# Editing an antibody Fv against indole-3-glycerol phosphate synthase

Target, indole-3-glycerol phosphate synthase (trpC) from Aeropyrum pernix: MRDSFLQKAIASAKDRTSLLEEIAGNCSPKPGRPSLSSSIREWVYRVGGAVIAEYKRCSPSAGAISTLDPVSYVQATRDASAAYSVLTEPNWFCGSIELIPYFARYKPVLAKDFIVSETQIRIAACMGASAALLIMEALTPRELQELAAAASRYGVEVLVETPDASHAVEASRLAPGSIIGVNSRDLKTLRVDYEAMLREVSKAREQLPGEVILVAESGIDSPDKALKAFKAGAQAILVGTAFMKNPQLREKILAELLQIP

Starting Fv, with heavy (HC) and light (LC) chains each numbered sequentially: VH: EVQLVQSGAEVKKPGESLKISCKGSGYSFTSYWIEWVRQMPGKGLEWMGEIDPSDSYTKYEKNFKGQVTISADKSISTAYLQWSSLKASDTAMYYCARGTYWDLSPKYAFDIWGQGTLVTVSS VL: EIVLTQSPGTLSLSPGERATLSCRSSQSLVHDDSNTYLHWYQQKPGQAPRLLIYKVSNRDSGIPDRFSGSGSGTDFTLTISRLEPEDFAVYYCMQGTHWPLTFGGGTKVEIK

All structures and binding outcomes here are predicted from computer models, not measured.

## Design 1

HC Y108→W enlarges an aromatic residue in CDR-H3. The starting Fv, the current lead, has no reliable pose from which to read contacts. The edited binder is predicted to match the lead, faring just as poorly, and the edit is dropped.

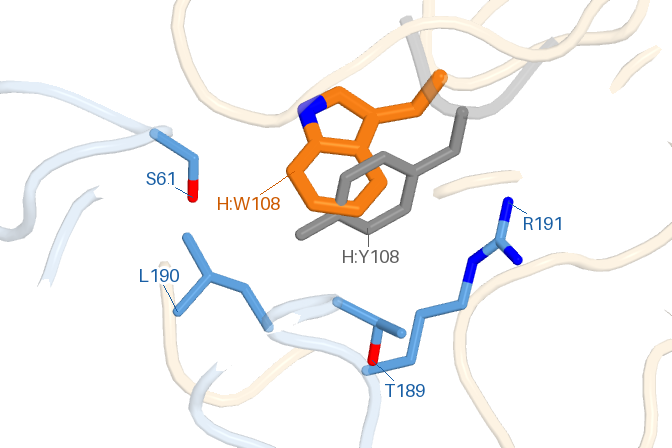
HC Y108→W near target T189, L190 and R191, with the old side chain gray, the new one orange and target residues blue. Only one of the repeated predictions is pictured each time, with dashes for its possible hydrogen bonds; the description keeps to bonds found in a majority of the models.

## Design 2

HC S28→T + LC G96→S + LC W99→Y makes conservative changes in CDR-H1 and CDR-L3. Predicted engagement with the target remains as poor as before. No dependable pose emerges, so the starting Fv stays.

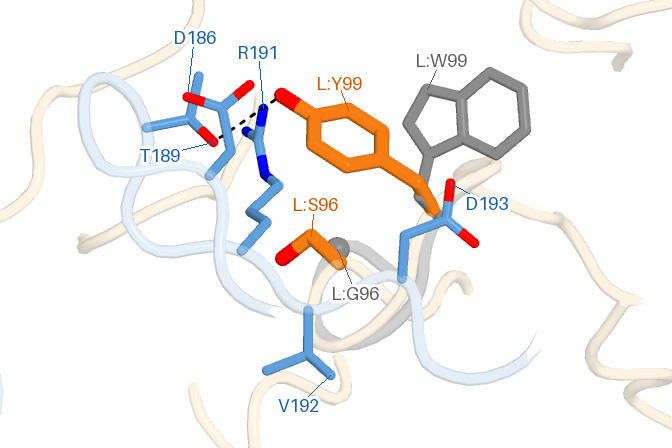
LC W99→Y and LC G96→S near target T189, R191 and V192.

## Design 3

LC S34→E + LC H98→E + LC W99→Y adds acids to CDR-L1 and CDR-L3 and shrinks a ring. Expected binding is on par with the current lead. Placement is still uncertain, and nothing is kept.

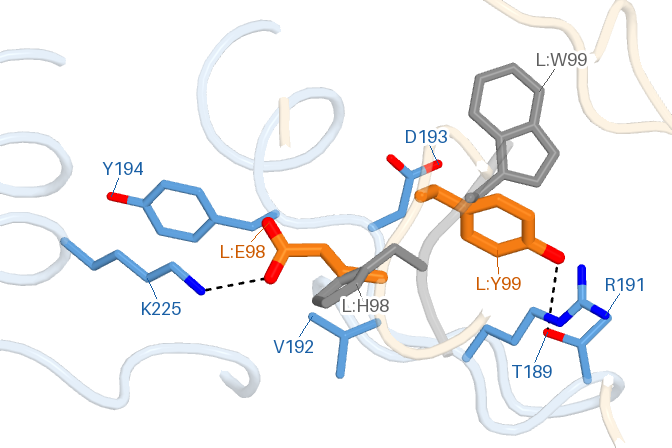
LC W99→Y and LC H98→E near target R191, D193 and K225.

## Design 4

HC S105→E + LC D32→T + LC W99→Y adds an acid to CDR-H3, removes one from CDR-L1 and repeats the ring swap. The computed call is neutral. The Fv still has no settled site, and the lead is unchanged.

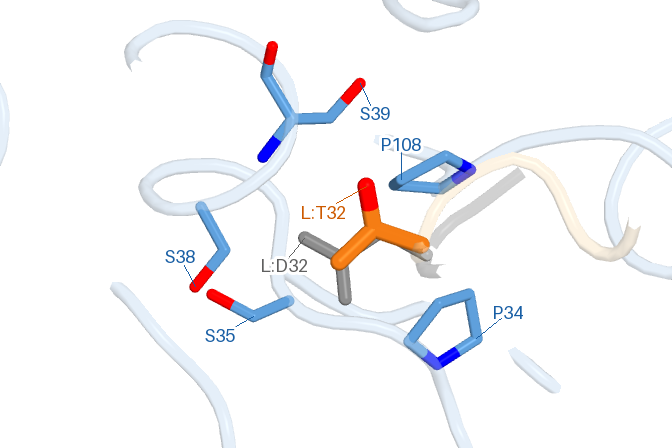
LC D32→T near target P34, S35 and S38, with the old binder overlaid on the new pose.

## Design 5

HC L104→S + LC T97→Y makes CDR-H3 more polar and gives CDR-L3 another aromatic residue. With these edits, binding is predicted to be far better, and this becomes the current lead.

A defined pose appears. LC Y97 hydrogen-bonds to target R185 and the L190 backbone while lying against R191 and V192. HC S104 only grazes target R2. Tyrosine plausibly suits this target loop by combining a broad packing face with a hydroxyl that reaches farther than threonine's, though neither edit is tested alone.

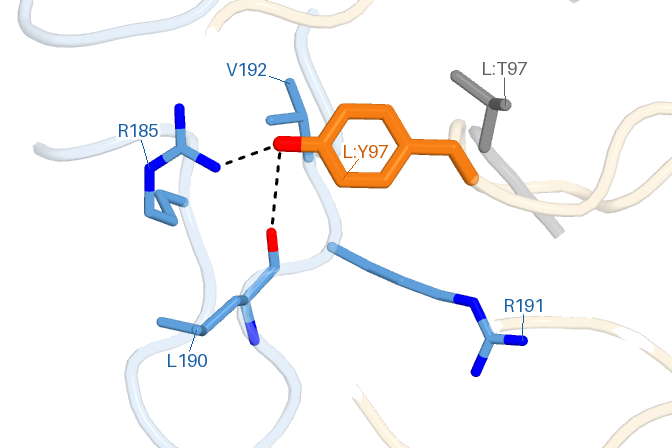
LC T97→Y with target R185, L190, R191 and V192.

## Design 6

The edits are HC T30→M + HC D52→E + HC D103→W + HC Y108→N. In the lead, HC T30 brushes target R2, HC D52 forms a salt bridge with K188, and HC D103 pairs with R2 and K8. HC Y108 hydrogen-bonds to the target's T189 backbone and rests on R191.

The predicted verdict is strongly unfavorable, and the lead stays. No reliable pose survives. Losing an acid between two basic residues, along with the ring against target R191, may explain this.

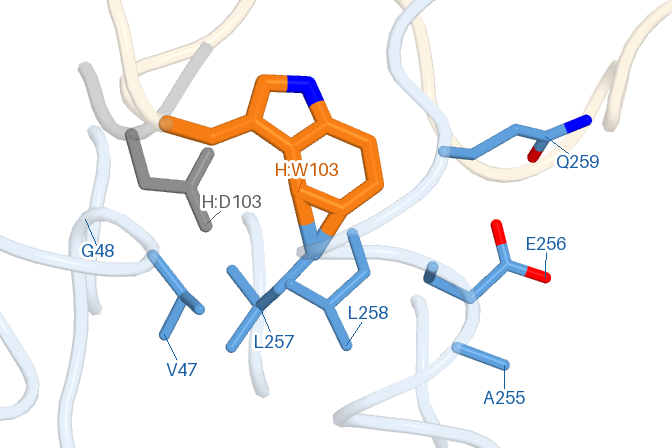
HC D103→W near target V47, E256 and L257, with the old binder overlaid on the new pose.

## Design 7

HC W33→S + HC Y108→Q + LC W99→R + LC L101→Y alters residues surrounding one target loop. HC W33 lies against target T189, the other three contact R191, and LC W99 also shares a backbone hydrogen bond with V192.

This binder is predicted to underperform the current lead by a wide margin and is discarded. Its placement becomes uncertain, probably because three packing rings disappear and a positive charge arrives beside target R191.

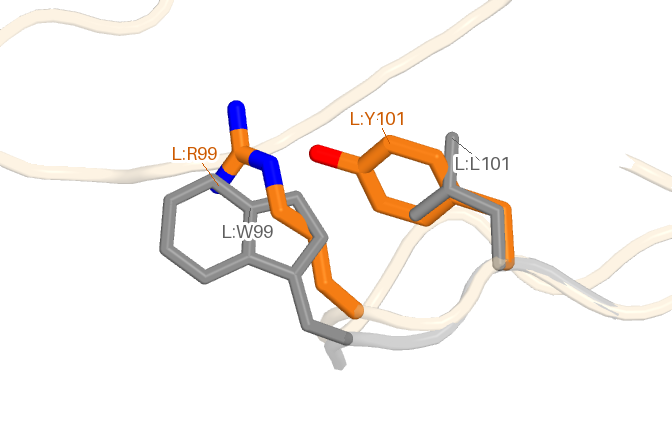
LC W99→R and LC L101→Y, with the old binder overlaid on the new pose.

## Design 8

The edits are HC S54→D + HC S104→L + LC H31→F + LC W99→Y. HC S54 skims target M1 and K188, HC S104 skims R2, and LC H31 skims R185 and T241. LC W99 lies across target D186, T189, R191 and D193.

Predicted engagement intensifies, making this the current lead. LC Y99 keeps the backbone bond to target V192 and adds a hydrogen bond to T189, while HC L104 settles against F5 and W92. HC D54 and LC F31 make only glancing contacts. HC D52 gains a salt bridge to target R2, and HC K59 switches from D193 to D186.

The new polar and hydrophobic contacts may share the credit. Since the pose tolerates leucine's return, LC Y97 was probably the more important edit in design 5.

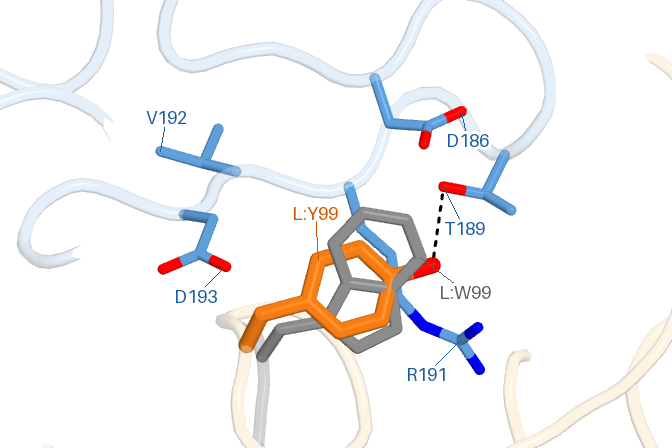
LC W99→Y with target D186, T189, R191, V192 and D193.

## Design 9

HC D52→Y + HC D54→Y + HC W102→E changes CDR-H2 and CDR-H3. HC D52 pairs with target R2 and K188, HC D54 grazes M1 and R2, and HC W102 rests on R2, S4 and K8.

The prediction is a much poorer binder than the current lead, which stays. No dependable pose remains. Tyrosine cannot replace the salt bridges, and glutamate lacks tryptophan's packing surface, so either loss could be responsible.

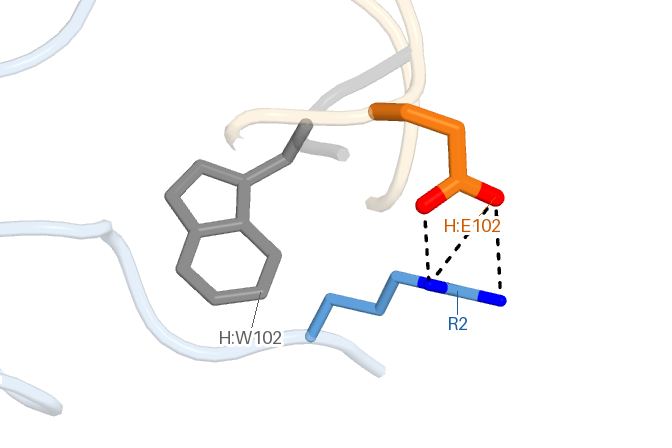
HC W102→E near target R2, with the old binder overlaid on the new pose.

## Design 10

The edits are HC T30→A + HC K59→R + LC D32→L + LC L101→Q. The HC T30 backbone hydrogen-bonds to target R2, HC K59 pairs with D186, and LC L101 leans on R191. LC D32 has no consistent partner.

The computed call is strongly unfavorable, and the edits are dropped. The model cannot place this Fv reliably. Disturbed contacts around target D186 and R191 are a possible cause.

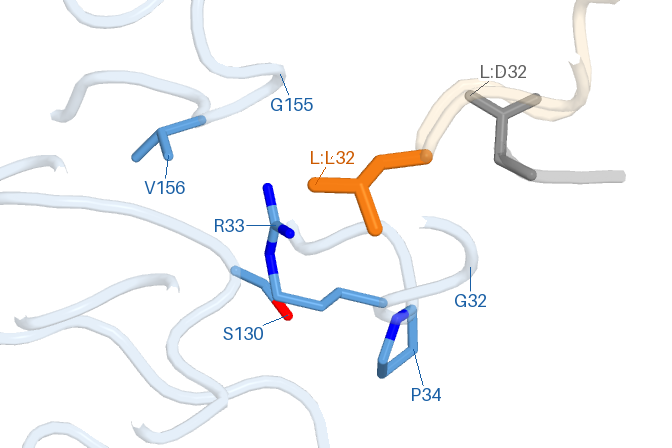
LC D32→L near target R33, P34 and V156, with the old binder overlaid on the new pose.

## Design 11

HC L104→S + HC K107→E + LC F31→H + LC S34→E reverses two earlier edits and adds two acids. HC L104 sits against target F5 and W92, while HC K107 has no lasting contact. LC F31 brushes target T241, and LC S34 brushes A62.

With these edits, binding is expected to be far better, and this becomes the current lead. The pose shifts. LC E34 forms a salt bridge with target K245 and hydrogen-bonds to the S66 backbone, and HC S104 hydrogen-bonds to R2. HC W102 moves from target R2 onto F5 and P60, as HC Y101 takes up packing against R2. HC E107 and LC H31 touch the target only lightly.

The smaller serine may free a hydrophobic patch for the tryptophan, and the added acids may suit the nearby basic residues, but no edit is isolated.

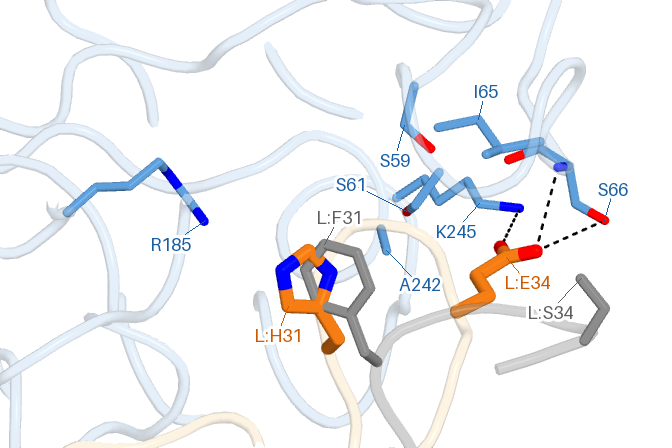
LC F31→H and LC S34→E with target S66, R185 and K245.

## Design 12

The edits are HC S31→D + LC H31→Y + LC E34→G. The HC S31 backbone hydrogen-bonds to target R2, LC H31 grazes R185 and F243, and LC E34 holds S66 and K245.

The predicted verdict is neutral, so the lead stays. HC D31 keeps the backbone bond, while LC Y31 and LC G34 make scant contact. LC V30 now lies against target K245, and LC D32 trades K56 for R185 while escaping the like charge of E54. These adjustments may offset the missing glutamate.

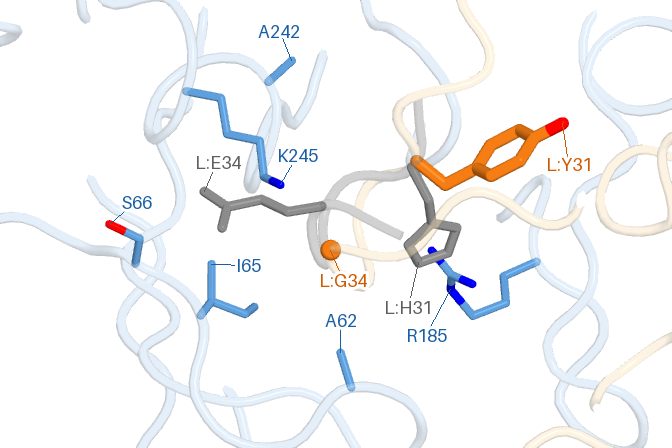
LC E34→G and LC H31→Y with target A62, S66, R185 and K245.

## Design 13

LC D33→E + LC E34→G + LC N35→Y rewrites a stretch of CDR-L1. LC D33 hydrogen-bonds to target S61, LC E34 engages S66 and K245, and LC N35 skims S61 and A62.

This binder is predicted to roughly match the current lead, which is retained. The longer LC E33 hydrogen-bonds to target S59 and S61 and pairs with R185. The LC G34 backbone bonds to target K245, and LC Y35 covers S61 and A62. HC D103 loses its salt bridges, so gains and losses appear to cancel. LC E34 again looks replaceable when its neighbors change too.

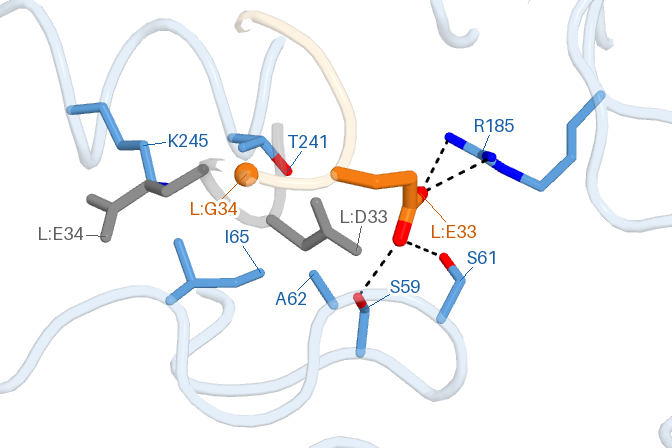
LC D33→E and LC E34→G with target S59, S61, R185 and K245.

## Design 14

HC S31→Y + LC H31→W enlarges a residue in each chain's first CDR. HC S31 bonds to target R2 through its backbone, and LC H31 lightly meets R185 and F243.

Predicted engagement fades sharply, and both edits are dropped. HC Y31 rests on target R2, while LC W31 only grazes D221 and K225. HC D52 exchanges target K188 for R2, and HC W102 leaves P60. The added bulk may displace the binder, although LC position 31 accepts phenylalanine and tyrosine in other designs, so an aromatic ring there is not a sufficient explanation.

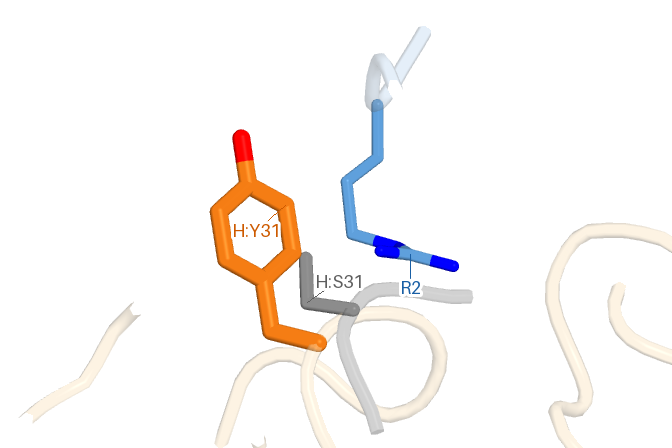
HC S31→Y with target R2.

## What the target favors

Design 11 is the overall best, with a confident modelled interface and far better predicted binding than the start. It carries HC S54→D + HC L104→S + HC K107→E + LC S34→E + LC T97→Y + LC W99→Y.

Final sequence: VH: EVQLVQSGAEVKKPGESLKISCKGSGYSFTSYWIEWVRQMPGKGLEWMGEIDPDDSYTKYEKNFKGQVTISADKSISTAYLQWSSLKASDTAMYYCARGTYWDSSPEYAFDIWGQGTLVTVSS VL: EIVLTQSPGTLSLSPGERATLSCRSSQSLVHDDENTYLHWYQQKPGQAPRLLIYKVSNRDSGIPDRFSGSGSGTDFTLTISRLEPEDFAVYYCMQGYHYPLTFGGGTKVEIK

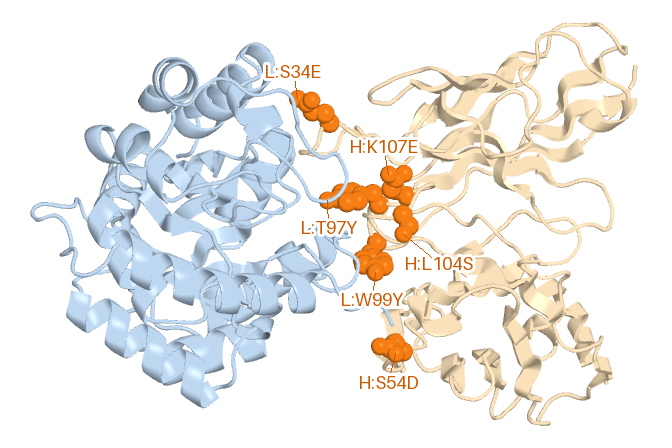
The final complex, with the target pale blue, the binder pale orange and side chains that differ from the start as orange spheres.

The predictions favor surrounding the target's R185 to D193 loop with aromatic residues: HC W33 for packing, and LC Y97, LC Y99 and HC Y108 for both packing and hydrogen bonds. They also favor HC W102 against target F5 and P60, with a small polar residue nearby at HC 104, although leucine is tolerated.

Acids meet the target's basic residues in the model. HC E35 and HC E50 pair with R191, HC D52 and HC D55 with K188, HC D103 with R2 and K8, and LC D32 with K56. LC positions 33 to 35 accept more variety.

The predictions argue against stripping out the central aromatics, replacing HC D52 or HC D103 with bulky rings, or enlarging position 31 in both chains together. Each of these warnings rests on combined edits, so the cost of any single change remains uncertain.